The target is an MmcQ family protein from Bacteroidales: MNIEEVREYTLSLPGVTEDHAFGEDILNFRLEGKIFVCLWLGGGRYDMKDGVSRIALKLPPDRNIELREQFSTVTPAYHWNKTHWSDVYYEEMDEALVEGLIRESYQLIASKLPKAIRQKYIK

The starting design is an 89-residue minibinder: SLGFSDAARRVLLRIFRRLLRLLRKLPDEDEPGDEFAIDNLINNLNRARDKGLLSSASVQRAARAIREAFPPTDKTPIEKVEDLIRAFE

Predicted structure:
Amino acid sequence: MNIEEVREYTLSLPGVTEDHAFGEDILNFRLEGKIFVCLWLGGGRYDMKDGVSRIALKLPPDRNIELREQFSTVTPAYHWNKTHWSDVYYEEMDEALVEGLIRESYQLIASKLPKAIRQKYIK
Amino acid sequence: SLGFSDAARRVLLRIFRRLLRLLRKLPDEDEPGDEFAIDNLINNLNRARDKGLLSSASVQRAARAIREAFPPTDKTPIEKVEDLIRAFE
């Protein structure tokens, strides 16, 4: 999966918006203002860890542990809370798997919305 | 103070305070680590240099001050940025 496919898939989810609140080299994806995916675009300081393109996903803590044990391409988030966020090296992974992880993150955020707002999205 | 002109100090404080506002808006579950704060601050130092607002010498000196503000302690990134601001105020 490439960077443009990641962006396009994430934006295809109902109600998702994108912004550069943290700088030109980071793309945030939000549902009802809550960030659930961060995409490193390159060309800035945030790539200084290893220079390899990745996303950070917010997932349930136990799910993060399970994924990190299963995939060498899933690691504790470098920049975000390591209990709640994992880095995913999506270029080295199956496309359907990456899309599935993005959906899991989206569903986590949607499930935490107030009931009146949550009804706008898939229950 | 610390070898910065008043103009350079004002630019630096603007950079530090902007990061503090961004961090304060995040829920605890999203709290970024020191690595994020350092990288954000350095990115903005480099942008200010490219715009002619800070000299390369000021950027190097400020980068040292930033690294010194993030020792491996129990303080949160928010608390460390607050300390950095106080040092420059």

The site consists mostly of target loops, which present Phe22, Glu24 and Asp25, then Arg45 and Tyr46, then Tyr78, His79 and Trp80. Target strands add Ile26, Trp40 and Lys58. The binder meets this surface with its first two helices and the loop between them. Below, residues belong to the binder unless marked as the target's. All structures and binding effects described here come from computation, and none is an experimental measurement.

Trial 1 combines Glu31Phe, Phe36His and Asp39Leu and is predicted to impair binding. In the starting design, loop residue Glu31 makes a backbone hydrogen bond with target Asn81. On helix 2, Phe36 lies against target Phe22, Tyr46 and His79, while Asp39 pairs with target Arg45 and hydrogen-bonds to target His79. The variant cannot be placed reliably, and no single swap can be blamed. The starting design stays.

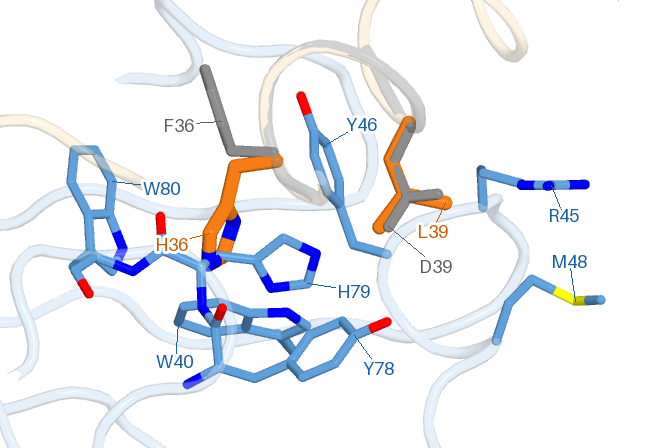
Phe36His and Asp39Leu are laid onto the earlier pose near target Arg45, Tyr46 and His79, with old side chains gray, new ones orange and target residues blue. These views use one predicted model apiece and draw its polar contacts as dashes; a bond that most other predictions lack is treated as absent in the text.

Trial 2, Arg47Tyr on helix 2, leaves predicted binding about the same. Arginine forms a salt bridge with target Glu24, whereas tyrosine finds no lasting partner, which suggests that the bridge is worth little. The swap is not kept.

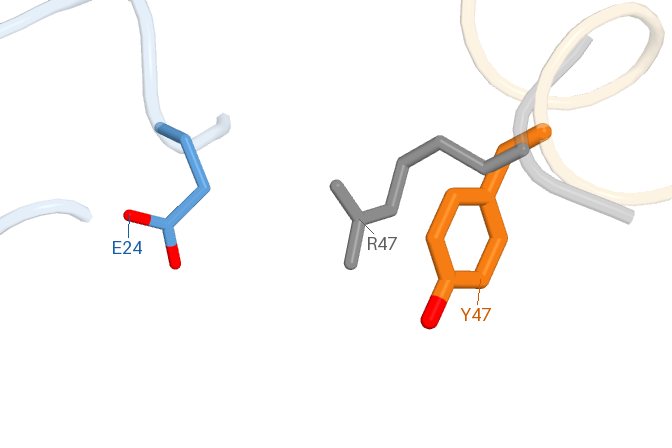
Arg47Tyr is shown beside target Glu24.

In trial 3, Glu35Gln, Asn46Tyr and Arg47Pro, all on helix 2, are predicted to improve binding greatly. Gln35 adds target His79 to an existing contact with target Tyr78. The new tyrosine reaches target Arg45 and Tyr46, where asparagine had no regular partner, and proline gives up the salt bridge. Helix 1 also gains contacts with target Ala21 and Phe22. This trial cannot divide the credit, and all three swaps enter the best design so far.

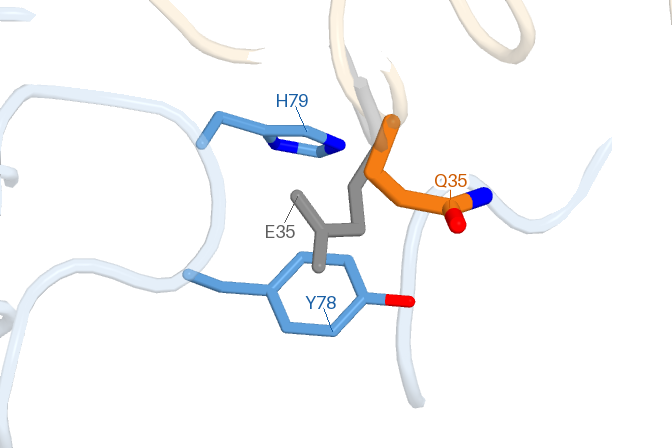
Glu35Gln is shown with target Tyr78 and His79.

Trial 4 pairs Glu29Ile with Phe36Asp and is predicted to impair binding severely. Loop residue Glu29 had formed salt bridges with target Lys58 and Lys112, and Phe36 had rested on target Phe22 and His79. No dependable pose emerges. Removing the first charge or placing a new one among aromatic rings could each be costly, and both swaps are dropped.

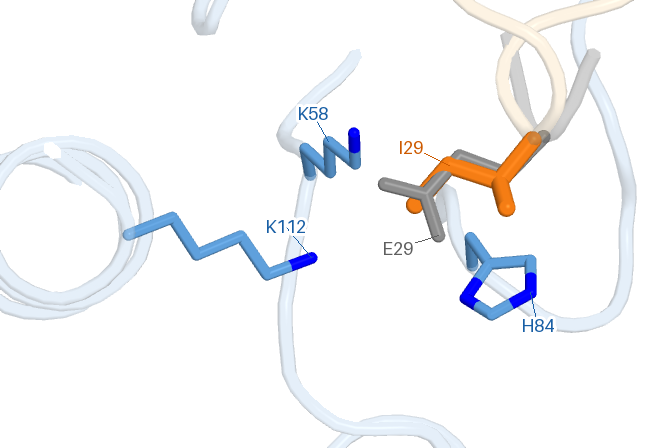
Glu29Ile is laid onto the earlier pose near target Lys58, His84 and Lys112.

Ile42Tyr, in trial 5, is predicted to impair binding and is set aside. The helix 2 isoleucine sits against target Tyr46, but tyrosine holds no stable contact, and neighbouring Asn43 loses target Met48. The larger ring probably fits this spot less well.

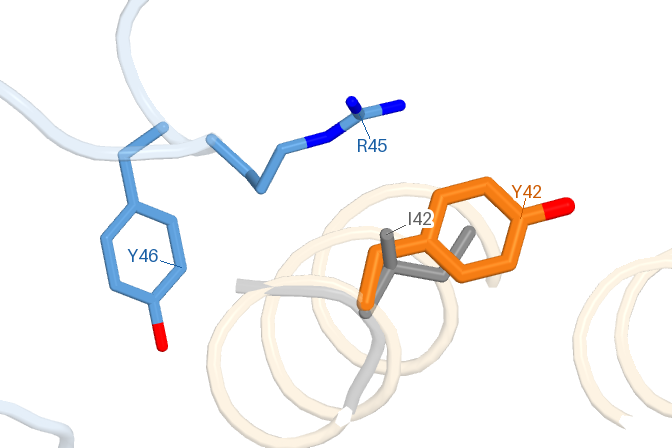
Ile42Tyr appears with target Arg45 and Tyr46.

Trial 6 makes the swap Glu29Arg, which is predicted to impair binding sharply. The salt bridges to target Lys58 and Lys112 disappear, as does packing against target His84, and adjacent Asp30 loses contacts with target Trp80 and Trp85. A positive side chain is plausibly repelled by the lysines, so Glu29 stays.

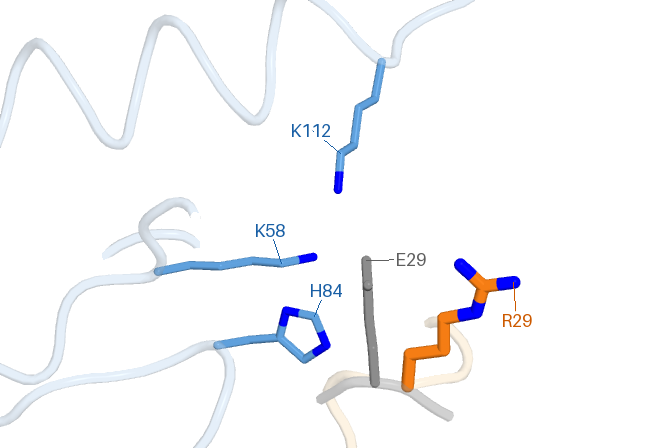
Glu29Arg is drawn with target Lys58, His84 and Lys112.

In trial 7, Leu22Glu on helix 1 is predicted to improve binding and is carried forward. Like leucine, glutamate lies against target Ala21 and Phe22, presumably through its methylene groups. Arg18 gains a hydrogen bond to the backbone of target His20, which may account for part of the benefit.

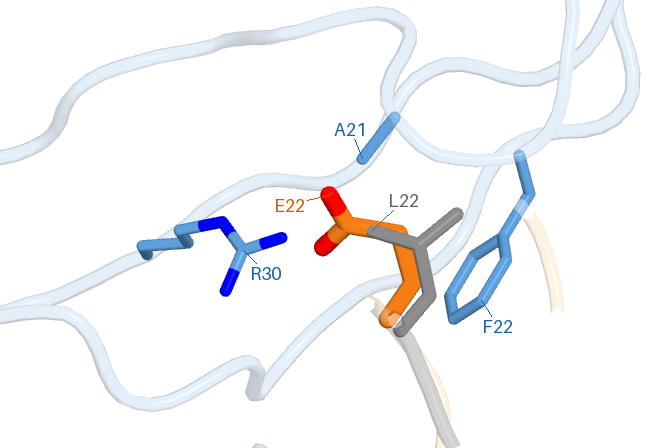
Leu22Glu is shown with target Ala21, Phe22 and Arg30.

Trial 8, Asn43Ile on helix 2, is predicted to improve binding. Asparagine hydrogen-bonds to target Asp25 and touches target Tyr46 and Met48. Isoleucine instead nestles against target Asp25, Trp40 and Tyr46. Nonpolar contact with the aromatic rings seems to outweigh the lost hydrogen bond, and Ile43 joins the best design so far.

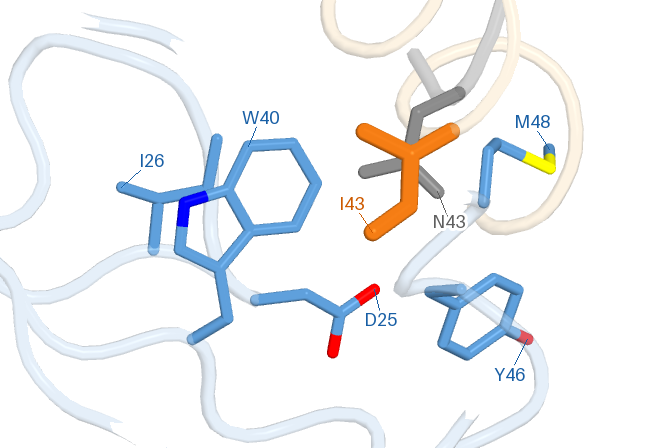
Asn43Ile appears among target Asp25, Trp40, Tyr46 and Met48.

The loop swap Gly33Asn, in trial 9, is predicted to impair binding. Asparagine retains glycine's backbone hydrogen bond with target His79, leans on that residue and adds a bond to the backbone of target Tyr78. However, Leu26 loses target Phe22 and Trp80, and Glu29 no longer packs against target Lys58. The local gain may come at the expense of the rest of the loop, and the variant is not kept.

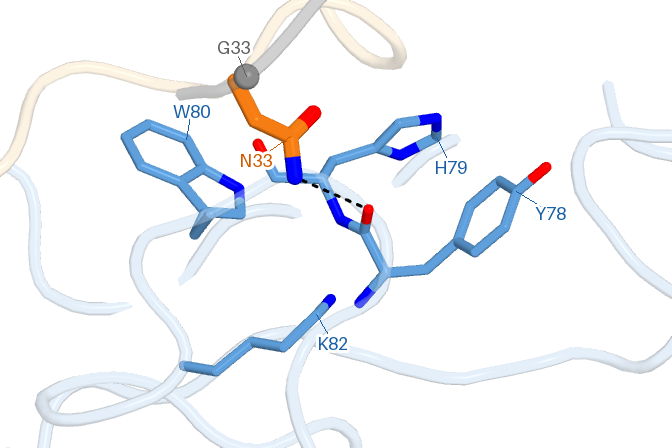
Gly33Asn is shown with target Tyr78, His79 and Trp80.

Trial 10 brings Asp28Gln and Ile43Trp, together predicted to impair binding. Loop position 28 has no persistent contact in either form. Tryptophan reaches target Ile26, Met48 and His79 but leaves target Asp25, and Phe36 loses target Trp80. Crowding by the indole is possible, although the swaps are not tested apart. Neither is retained.

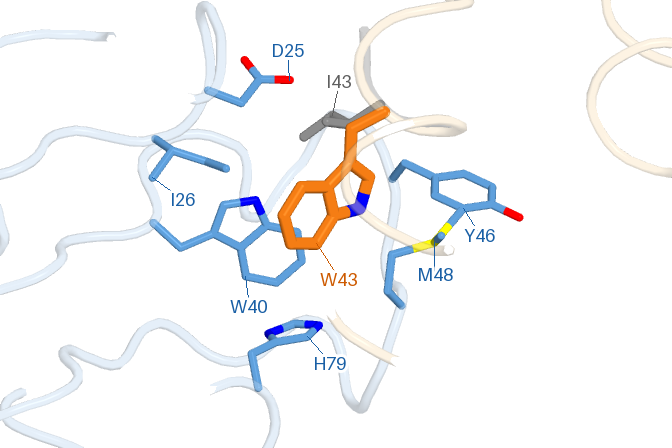
Ile43Trp is drawn among target Ile26, Trp40, Tyr46, Met48 and His79.

In trial 11, Glu31Gln is predicted to impair binding and is not adopted. Both side chains only graze the target. The cost may be indirect, since Asp30 loses its contact with target Trp80 and its backbone bond with target Asn81, while Leu26 parts from target Phe22.

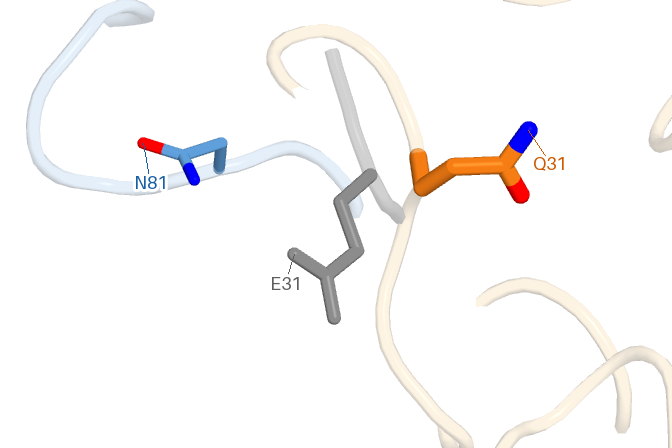
Glu31Gln is shown beside target Asn81.

Trial 12, Pro47Arg, is predicted to impair binding strongly. Proline by now rests against target Glu24. Arginine keeps that contact and adds salt bridges to target Glu24 and Asp25, yet Leu26 and Asp30 lose contacts in the loop. Because arginine and tyrosine fared alike earlier, proline itself seems to help, perhaps by shaping helix 2. It stays.

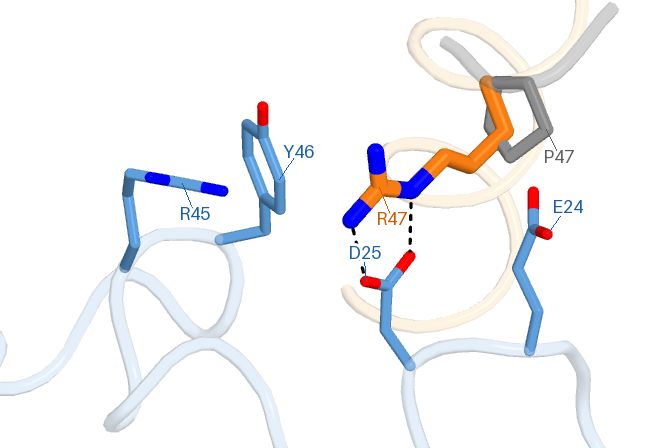
Pro47Arg appears with target Glu24 and Asp25.

Asn40Ala on helix 2, the swap in trial 13, is predicted to improve binding. A hydrogen bond to the backbone of target Phe22 is lost, and alanine merely brushes target Ile26 and Trp40, but Ile43 now reaches target Ile26. The smaller residue may let the helix settle onto this nonpolar patch. This becomes the best design so far.

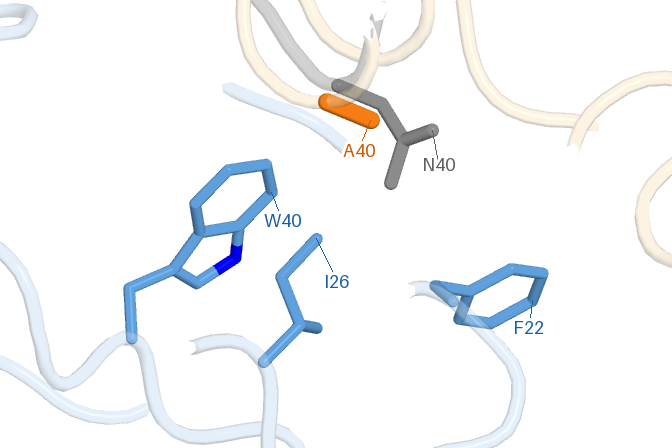
Asn40Ala is shown with target Phe22, Ile26 and Trp40.

Trial 14 introduces Asp50Pro, which is predicted to impair binding. The salt bridge to target Arg45 goes, and earlier in helix 2 both Asp39 and Ile42 lose target Tyr46. The missing charge and proline's tendency to distort helices could both contribute. Asp50 is retained.

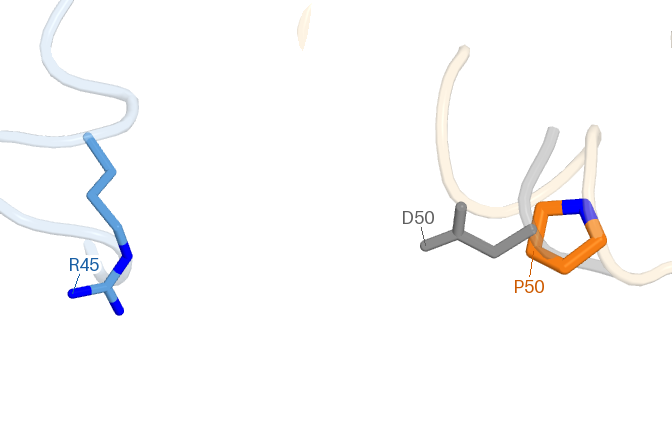
Asp50Pro is drawn beside target Arg45.

With Tyr46Phe, trial 15 is predicted to leave binding essentially unchanged. The binder's ring still meets target Tyr46, though no longer target Arg45, so the hydroxyl appears dispensable. The best design so far keeps its tyrosine.

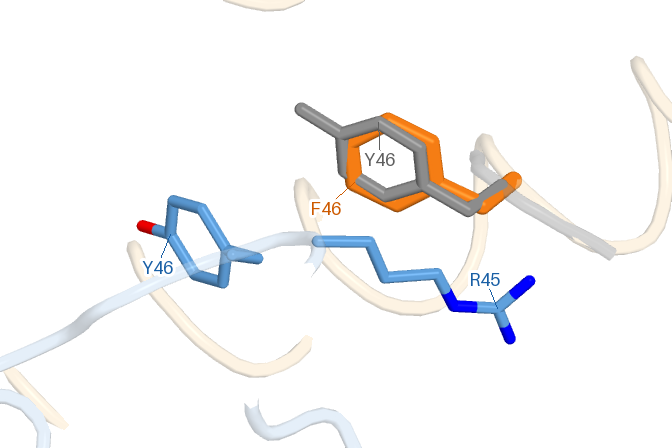
The binder's Tyr46Phe is shown with target Arg45 and Tyr46.

In trial 16, Gln35Glu, Ile43Phe and Asn44Met on helix 2 are predicted to impair binding greatly. Position 35 still touches target Tyr78. Phenylalanine gains target Arg45 but loses target Ile26 and Trp40, and methionine trades a hydrogen bond to the backbone of target Phe22 for packing against target Phe22 and Gly23. Either exchange might be costly, but none of the swaps is isolated, and all are discarded.

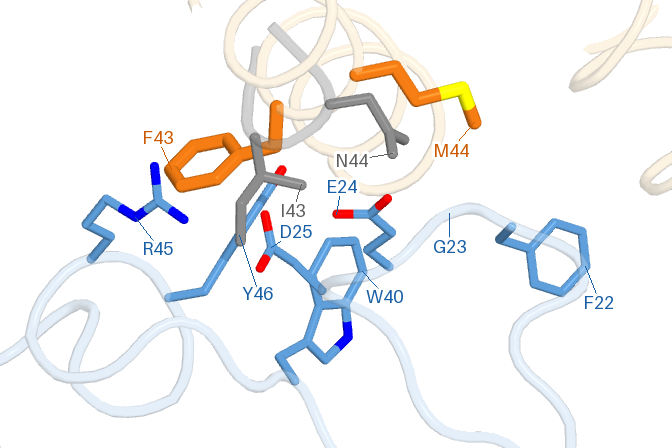
Ile43Phe and Asn44Met appear with target Phe22, Gly23, Asp25, Trp40 and Arg45.

Trial 17 combines Glu31Gln and Gly33Asn and is predicted to improve binding, so both are kept. Gln31 has no steady partner, while Asn33 again engages target Tyr78 and His79. Pro32 gains target Trp80 and Gln35 gains target His79, although Glu29 loses its salt bridges. Each swap was unfavorable alone, before Ala40 was present. The reversal could reflect their pairing or the changed background, and the contacts do not settle which.

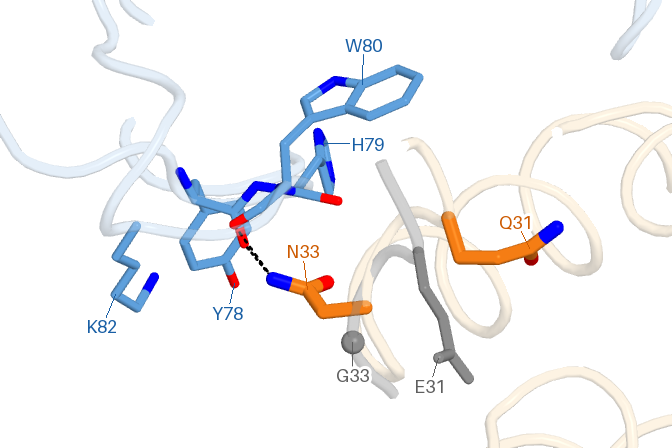
Gly33Asn and Glu31Gln are shown with target Tyr78, His79 and Trp80.

Leu23Arg on helix 1, in trial 18, is predicted to impair binding and is rejected. Either side chain only skims target Phe22, and Glu29 even recovers its salt bridge with target Lys58. The contacts do not explain this result.

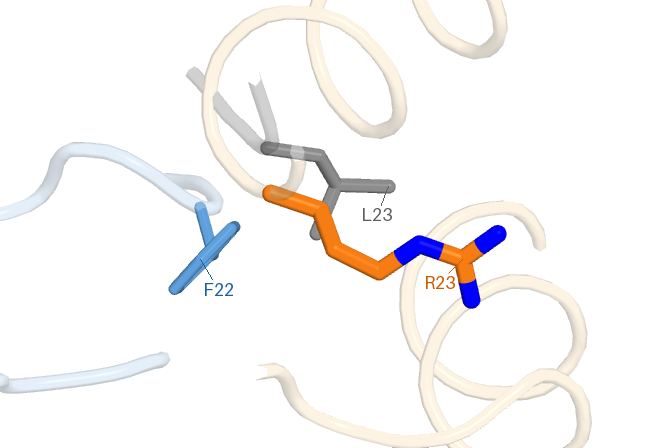
Leu23Arg is drawn beside target Phe22.

The best design overall is that of trial 17: SLGFSDAARRVLLRIFRRLLRELRKLPDEDQPNDQFAIDALIINLYPARDKGLLSSASVQRAARAIREAFPPTDKTPIEKVEDLIRAFE

It carries Leu22Glu, Glu31Gln, Gly33Asn, Glu35Gln, Asn40Ala, Asn43Ile, Asn46Tyr and Arg47Pro. Its interface is modelled with confidence, and it is predicted to bind far better than the starting design.

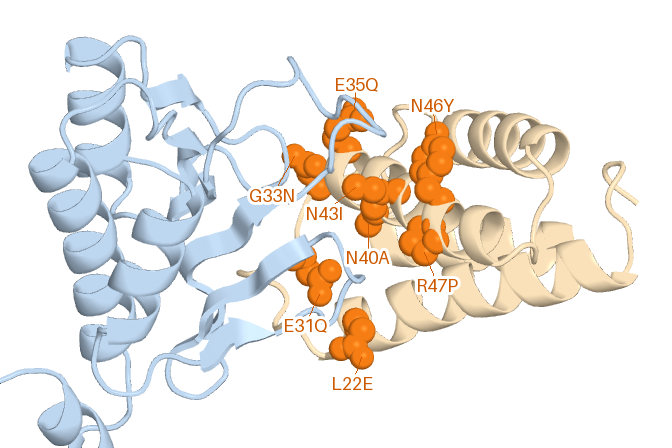
The final complex shows the target in pale blue and the binder in pale orange, with side chains that differ from the start as orange spheres.

The predictions favor a binder whose second helix carries most of the interface. At its centre, aromatic Phe36 meets target Phe22, Trp40, His79 and Trp80, while small Ala40 and branched Ile43 face target Ile26 and Trp40. Ile42 and an aromatic ring at position 46 cover target Tyr46, and proline is preferred at 47. Polar contacts surround this core: Asp39 bonds to target Tyr46 and His79, Asn44 to the backbone of target Phe22, and Asp50 to target Arg45. Helix 1 holds target Ala21 and Phe22 through Arg18, Leu19 and Glu22. The favored loop keeps acidic residues at 29 and 30, with Asp30 bridging to target Lys58, and Gln31 and Asn33 are supported only together, alongside Ala40.

The predictions disfavor arginine at 23, 29 or 47, tyrosine at 42 and proline at 50. Large rings at 43 and replacements of Phe36 or Asp39 also fare poorly, though they are seen only in combined swaps. Overall, a close fit to the target's aromatic surface appears to count for more than an extra salt bridge or hydrogen bond.